The target was a bacterial thymidine kinase.

Target sequence: MFSGKSEELIRRVRRAQIARQRVQVFKPALDDRYGRQQVASHDGSRLEAVSIARSEEILTHLQAGVTVVAVDEAQFLDEKLPNVAGQLAARGLRVIAAGLDLDFRGEPFGSMPQLMAMAETVDKLQAICMVCGAPASRTQRLVNGSPAKYTDPVILVAAQDVYEARCRLHHVVLGGQ

Starting minibinder sequence: RIEVILGPDPDELGAYLFALSSNRIDEDPAARRQLERMLAAIGKTIEDFRRDPYEVFRQLIEAARRAGGDLRAWLARLQ

Predicted structure:
């Protein structure tokens, strides 16, 4: 909601469908830990999505007639995602990728920097810092109410972890920064 | 062509406030009263919050700042 990335992805897909384009949506299997095959926003909007373990599965699952490919939580896909996106774009498809540029440590997340460099457009949405109200671009990970350690796993997230938006000033990582 | 949309993950408190106003407010009278108390502190209604939740949230943060605390602590005191 305050970041708006999944909401913006859904909005773009809906507009493409209104324009009668065939859209296929993908997300990483890690984001499917609740057994759902959907992209969802905080306001309850939803899209059906194919859960994939590897970026190259986008190519093997691509249906005939699809002209738009959307990928949510792209930061969790492997290092081949930029190449897959490039192949789709070279074939004339519109590729829309939504994700995080920075992990909870504030460091580049996966292949997102490379994907950003290849893209014709990059829209960086900001949330509101939960501490002070300033524009927020960082993801604060809290473990039992305390900031996560730098050495905590980036991809394997415990069910008790809590995430909130923070500005640079109020973003805290124990043992790193 | 390739389009990239970036943003931080949704925060828990923001999601809670939207759930109170958008998804569960009619099903949870205590949550409704809690939200109404917070909004009254800035002269707003639930309808105002549904119409423009970002502006209302910004005003809640400012009210907490005037009270000498952060938003989370201030909201906890209103409960």
């Amino acid at each position: 909601m305050f970041s708006g990335k999944s909401e913006e992805l859904i909005r773009r897909v809906r507009r493409a469908q209104i324009a009668r384009q065939r859209v296929q949506v993908f997300k990483p299997a890690l984001d499917d830990r609740y057994g759902r095959q959907q992209v969802a926003s905080h306001d309850g909007s939803r899209l059906e999505a194919v859960s994939i373990a590897r970026s190259e599965e986008i190519l093997t699952h691509l249906q005939a007639g699809v002209t738009v490919v959307a990928v949510d939580e792209a930061q969790f896909l492997d290092e081949k995602l930029p190449n897959v996106a490039g192949q789709l774009a070279a074939r004339g498809l519109r590729v829309i990728a939504a994700g995080l540029d920075l992990d909870f440590r504030g460091e580049p997340f996966g292949s997102m920097p490379q994907l950003m460099a290849m893209a014709e457009t990059v829209d960086k949405l900001q949330a509101i810092c939960m501490v002070c109200g300033a524009p927020a671009s960082r993801t604060q990970r809290l473990v039992n109410g305390s900031p996560a350690k730098y050495t905590d796993p980036v991809i394997l997230v415990a069910a008790q972890d809590v995430y909130e938006a923070r500005c640079r000033l109020h973003h805290v990582v124990l043992g790193g920064q | 062509r390739i389009e990239v949309i970036l943003g931080p993950d949704p925060d828990e408190l923001g999601a809670y406030l939207f759930a109170l106003s958008s998804n569960r407010i009619d099903e949870d009278p205590a949550a409704r009263r809690q939200l109404e108390r917070m909004l009254a502190a800035i002269g707003k209604t639930i309808e105002d919050f549904r119409r423009d939740p970002y502006e209302v949230f910004r005003q809640l943060i400012e009210a907490a700042r005037r009270a000498g605390g952060d938003l989370r602590a201030w909201l906890a005191r209103l409960q």

All structures and binding outcomes here were predicted by computation, and none was measured.

## Step 1: E3D+D11N

In the binder's strand, E3 formed salt bridges with target R12 and R94, while loop residue D11 rested against target M130 and E164. The variant was predicted to perform like the starting sequence, which remained the working design.

The shorter D3 kept the bridge to target R94, lost R12 and hydrogen-bonded to T121. N11 bonded to the backbone of target I128 but left E164. These gains and losses may have balanced.

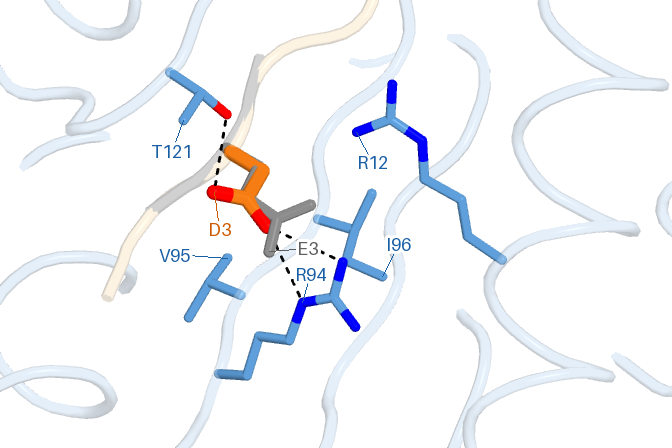
E3D with target R12, R94 and T121, showing the old side chain in gray, the new in orange and target residues in blue. In every panel, a dashed line is a polar contact in that particular model; the description keeps to bonds found in a majority of the models.

## Step 2: E3R+A15N+R65L

Binder E3 paired with target arginines, A15 grazed target H42, and R65 hydrogen-bonded to the backbone of target C132. The predicted affinity trailed that of the working design, and the replacements were dropped.

The variant could not be placed reliably, so its contacts were unknown. An arginine facing target R12 and R94 could have been repelled, though the other replacements may also have mattered.

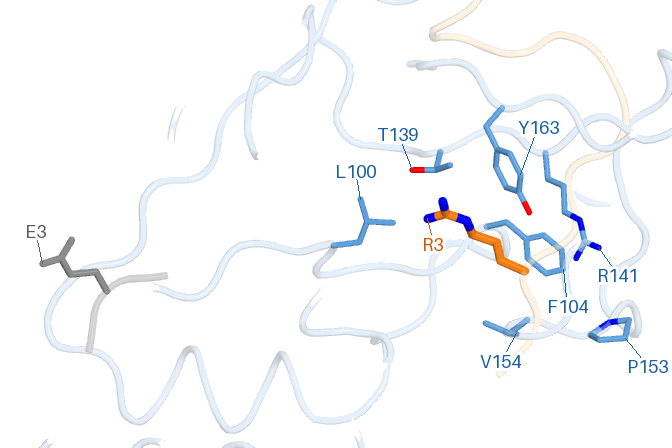
E3R, with the variant overlaid on the earlier pose, alongside target L100, F104, R141 and Y163.

## Step 3: E3M+I5R+R72N

Besides the salt-bridging E3, this step replaced binder I5, nestled among target L9, I96, A98 and L125, and binder R72, paired with target E164. The modelled grip on the target loosened, so the working design stood.

No dependable binding arrangement emerged. Removing salt bridges while putting a charge into a largely hydrophobic site was a plausible cause.

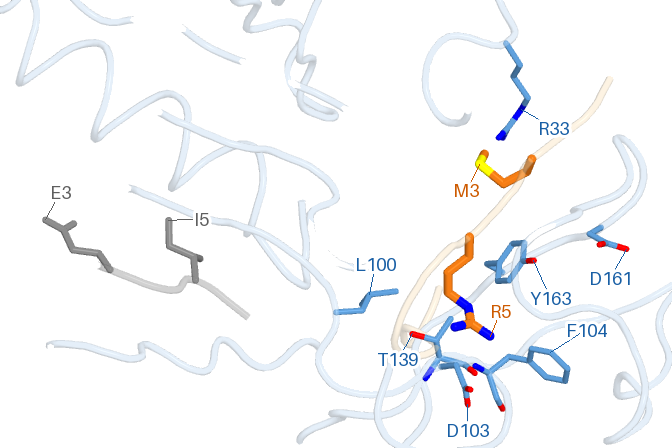
I5R+E3M, superimposed on the earlier pose, with target R33, L100, D103 and Y163.

## Step 4: I2V+L6F

Along the binder's strand, I2 touched target A85, A89, M118 and A119, and L6 lay against target D101, M116, V122 and K124. In the prediction, this binder performed about as well as the working design and was not adopted.

The smaller V2 packed only against target A119, while F6 kept leucine's neighbors and added D123. Both retained their backbone hydrogen bonds, which may explain why the pair was tolerated.

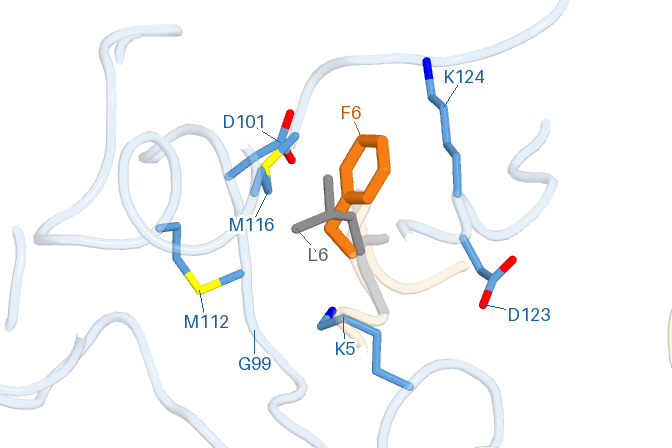
L6F with target D101, M116, D123 and K124.

## Step 5: E3D+L6A+Y54D

Binder E3 bridged to target R12 and R94, L6 reached target V122 and K124, and the helical Y54 leaned on target I128. The computed affinity exceeded that of the working design, and all three replacements were carried forward.

D3 again engaged target R94 and T121. A6 gave up target V122 and K124 but kept its backbone pairing, and D54 only brushed target G133. Binder G7 and P8 gained backbone hydrogen bonds to target K5, so a smaller residue 6 may have let the strand's end settle. E3D had brought no predicted gain in step 1, which pointed tentatively to the other two replacements.

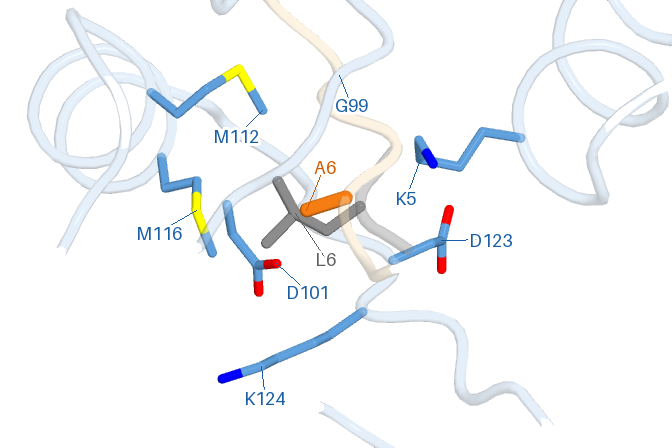
L6A with target K5, D101, M116 and K124.

## Step 6: D9A+D11N

In the binder's loop, D9 hydrogen-bonded to target S3 and formed a salt bridge with K5, while D11 touched target M130 and E164. The predicted grip tightened, and this variant became the working design.

A9 lost the bridge but packed against target T139 and bonded to it through the backbone. N11 hydrogen-bonded to the backbones of target M1, I128 and A165. Unlike aspartate, asparagine has a side chain that can donate hydrogen bonds to carbonyls, which probably suited this site. Since D11N had also appeared in the neutral step 1, any benefit seemed to depend on its surroundings.

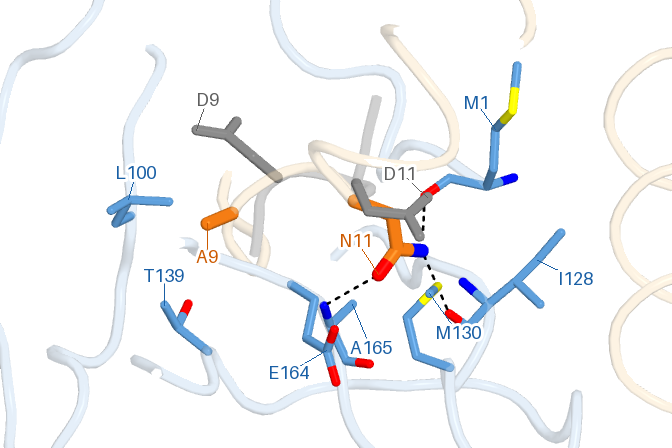
D9A+D11N with target M1, I128, T139 and A165.

## Step 7: G7A+P8A+L13M

Binder G7 paired with target G99, P8 contacted target S3, K5, S137 and R138, and L13 rested on target M130. The expected affinity fell far below that of the working design, which was kept.

A7 added contacts with target K5 and D101, but A8 held only target S137, and M13 scarcely reached target M130. Proline restricts the backbone, so its removal may have slackened the loop.

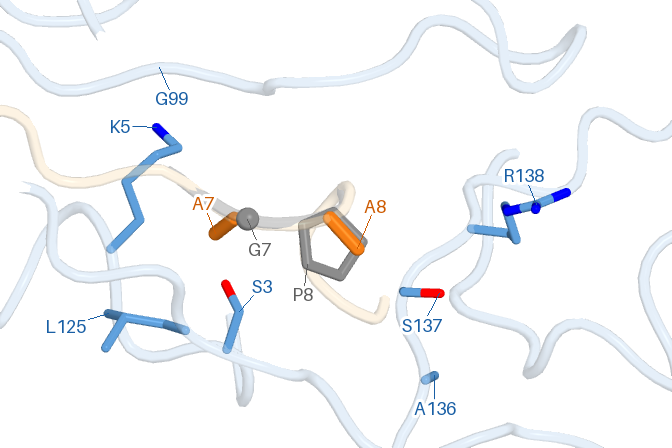
G7A+P8A with target S3, K5, G99, S137 and R138.

## Step 8: A15L+F18Q+R24K

Binder A15 touched target F2, F18 lay against target M1, H42 and D43, and R24 bonded to the backbones of target H42 and D43. The modelled grip neither tightened nor loosened appreciably, and nothing was carried forward.

L15 spanned target F2 and H42, Q18 touched target M1 and F2, and K24 kept only the bond to target D43. Leucine's added packing may have offset the losses, or this patch may have contributed little.

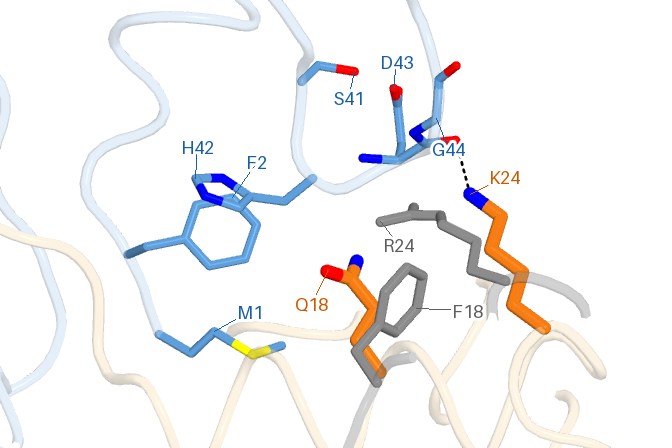
F18Q+R24K with target M1, F2, H42 and D43.

## Step 9: R1A+D54F+I61M

Binder R1 paired through its backbone with target L93 and V95, close to the like-charged R94. Binder D54 bonded to the backbone of target M1, and I61 touched target M130 and C132. The variant was predicted to underperform the working design by a wide margin and was discarded.

A1 preserved the backbone pairing. F54 traded the hydrogen bond for packing against target M1 and F2, M61 lost target C132, and binder N11 let go of target M1. The bulky ring may have disturbed the polar contacts around the target's first residues, though its effect was not isolated.

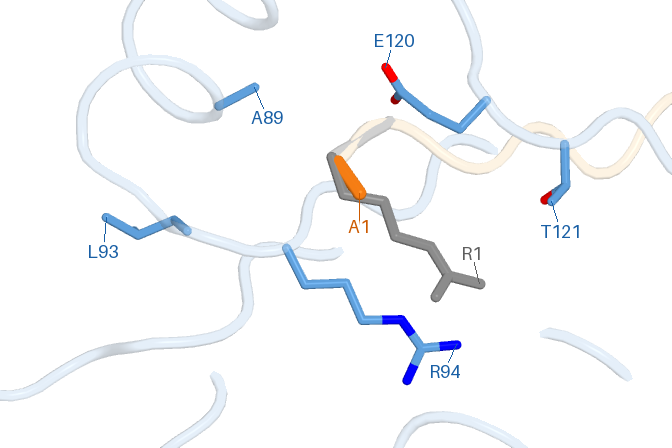
R1A with target L93, R94 and E120.

## Step 10: F57M+I61M

On one binder helix, F57 contacted target M1, I128 and M130, and I61 met target M130 and C132. The predicted affinity trailed that of the working design, so neither replacement was kept.

M57 touched only target I128 and M61 only target G133, while binder N11 again lost its bonds to target M1. The flexible methionines had both left target M130, suggesting a poorer fit for the helix.

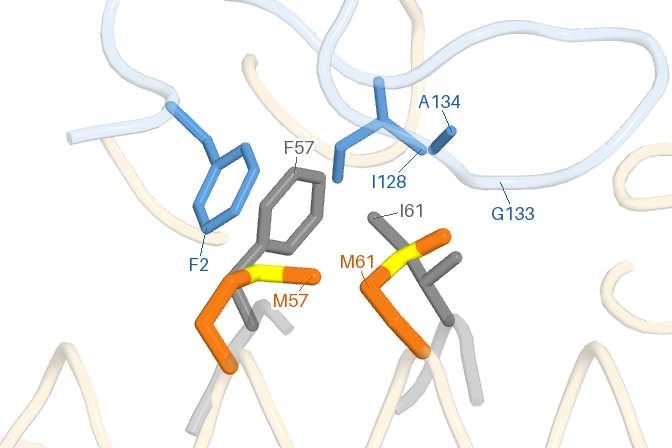
F57M+I61M, with the old binder overlaid on the new pose, beside target F2, I128 and G133.

## Step 11: P8H+I61W

Binder P8 sat against target S3, S137 and R138, and I61 against target M130 and C132. The computed grip loosened sharply, leaving the working design unchanged.

H8 bonded to the backbone of target S137 but lost S3 and K5, and W61 lay on target C132 and G133. The binder shifted, and its N11 lost hydrogen bonds to target M1 and A165. One or both rings were probably too large for the earlier fit.

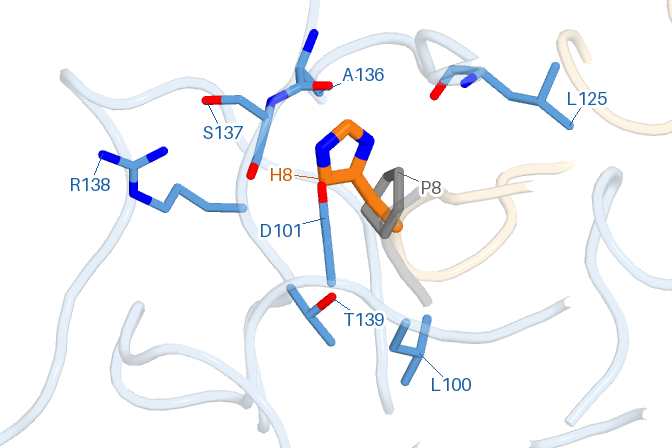
P8H with target A136, S137, R138 and T139.

## Step 12: R24E

Binder loop residue R24 lay along target H42, D43 and G44, hydrogen-bonding to the backbone there. The variant was predicted to outperform the working design and took its place.

E24 made no lasting contact with the target, while binder R65 gained packing against target C132. The gain belonged to this single replacement, but the contacts did not readily explain it.

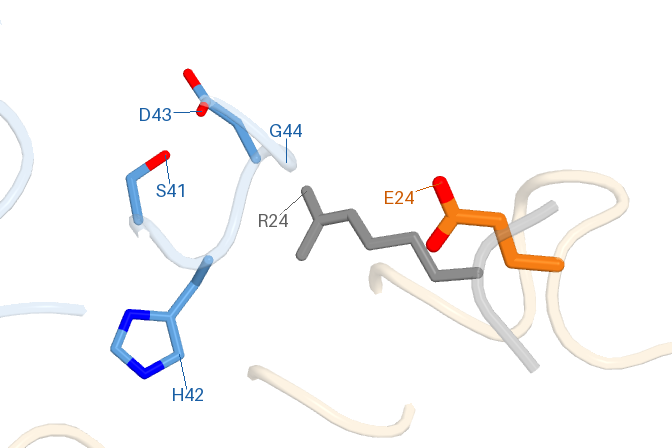
R24E with target S41, H42, D43 and G44.

## Step 13: G7A+F57L+I61V

Binder G7 made only backbone contact, with target G99, while F57 and I61 together covered target M1, I128, M130 and C132. The modelled affinity surpassed that of the working design, and all three replacements were adopted.

A7 added packing against target K5, L57 touched target F2 and M130, and V61 met target M130, V131 and C132. Compact, branched side chains may have seated the helix better than the methionines of step 10. The presence of G7A here also suggested that step 7 had suffered more from P8A or L13M.

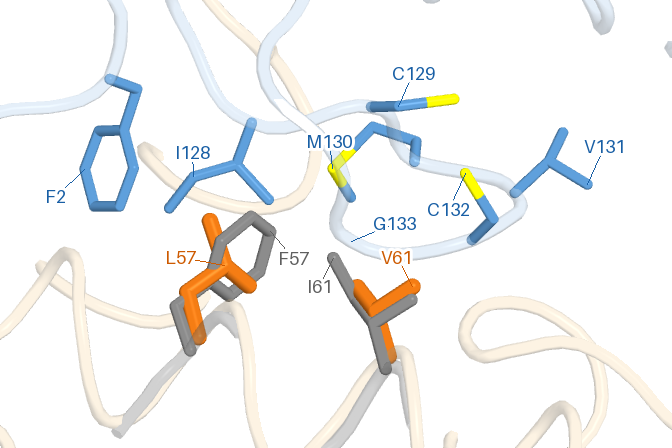
F57L+I61V with target F2, M130, V131 and C132.

## Step 14: A6L+E12L+L13I

Binder A6 touched target D101 and M116, E12 lay against target V162 and hydrogen-bonded to the backbone of Y163, and L13 rested on target M130. The predicted grip weakened greatly, and the variant was set aside.

L6 regained target V122 and K124, but L12 and I13 hardly reached their partners. Losing the hold on target Y163 and M130 was a likely cost, and restoring leucine may also have undone part of step 5.

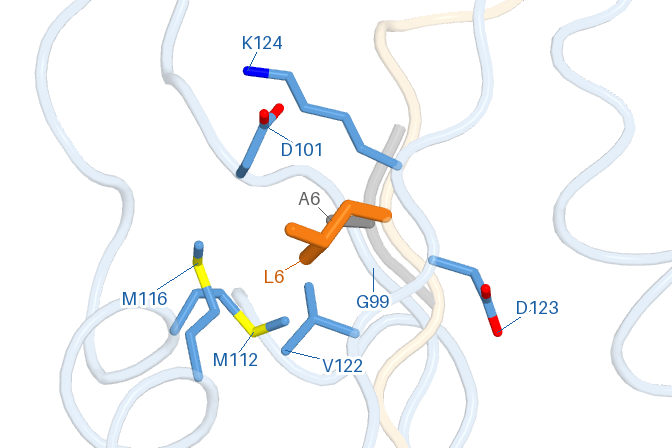
A6L with target D101, M116, V122 and K124.

## Step 15: E12H+A15Q+E24L

Binder E12 held target V162 and Y163, A15 touched target H42, and E24 had no stable partner. This binder was predicted to fall far short of the working design and was not kept.

H12 preserved glutamate's contacts, Q15 added target F2, and L24 reached target H42, while binder N11 lost its packing against target A165. These changes did not account for so large a drop. Removing two negative charges may have contributed.

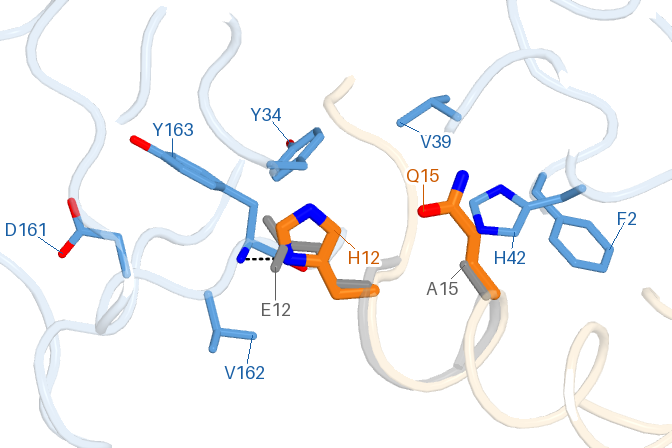
E12H+A15Q with target F2, H42, V162 and Y163.

## What the predictions favored

The best design came from step 13 and was predicted to bind far better than the start. It carried E3D+L6A+G7A+D9A+D11N+R24E+Y54D+F57L+I61V.

Final sequence: RIDVIAAPAPNELGAYLFALSSNEIDEDPAARRQLERMLAAIGKTIEDFRRDPDEVLRQLVEAARRAGGDLRAWLARLQ

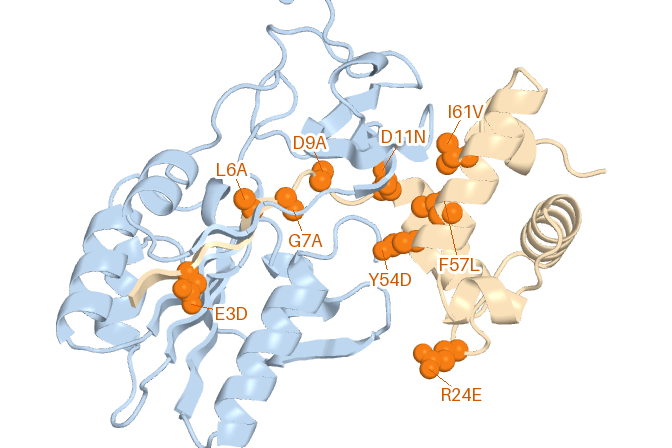
The final complex, with the target in pale blue, the binder in pale orange and side chains that differ from the start as orange spheres.

The predictions favored a binder strand, residues 1 to 7, paired by its backbone between target segments 93 to 99 and 120 to 125. It carried hydrophobic side chains at 2, 4 and 5, an acid at 3 facing target R94, and alanines at 6 and 7. Beyond it, they favored a rigid P8, a small A9, an amide at 11 to bond with the target's backbone, E12 against target Y163 and L13 against target M130. Farther along the binder, they preferred acids at 24 and 54 and compact, branched hydrophobic residues at 57 and 61 around target M130, with R72 still paired to target E164.

Binder changes to avoid were arginine at 3 or 5, replacement of P8 or E12, phenylalanine at 54, and methionine or tryptophan at 61. Only R24E was tested alone, so the other preferences rested on combinations and on modelled contacts.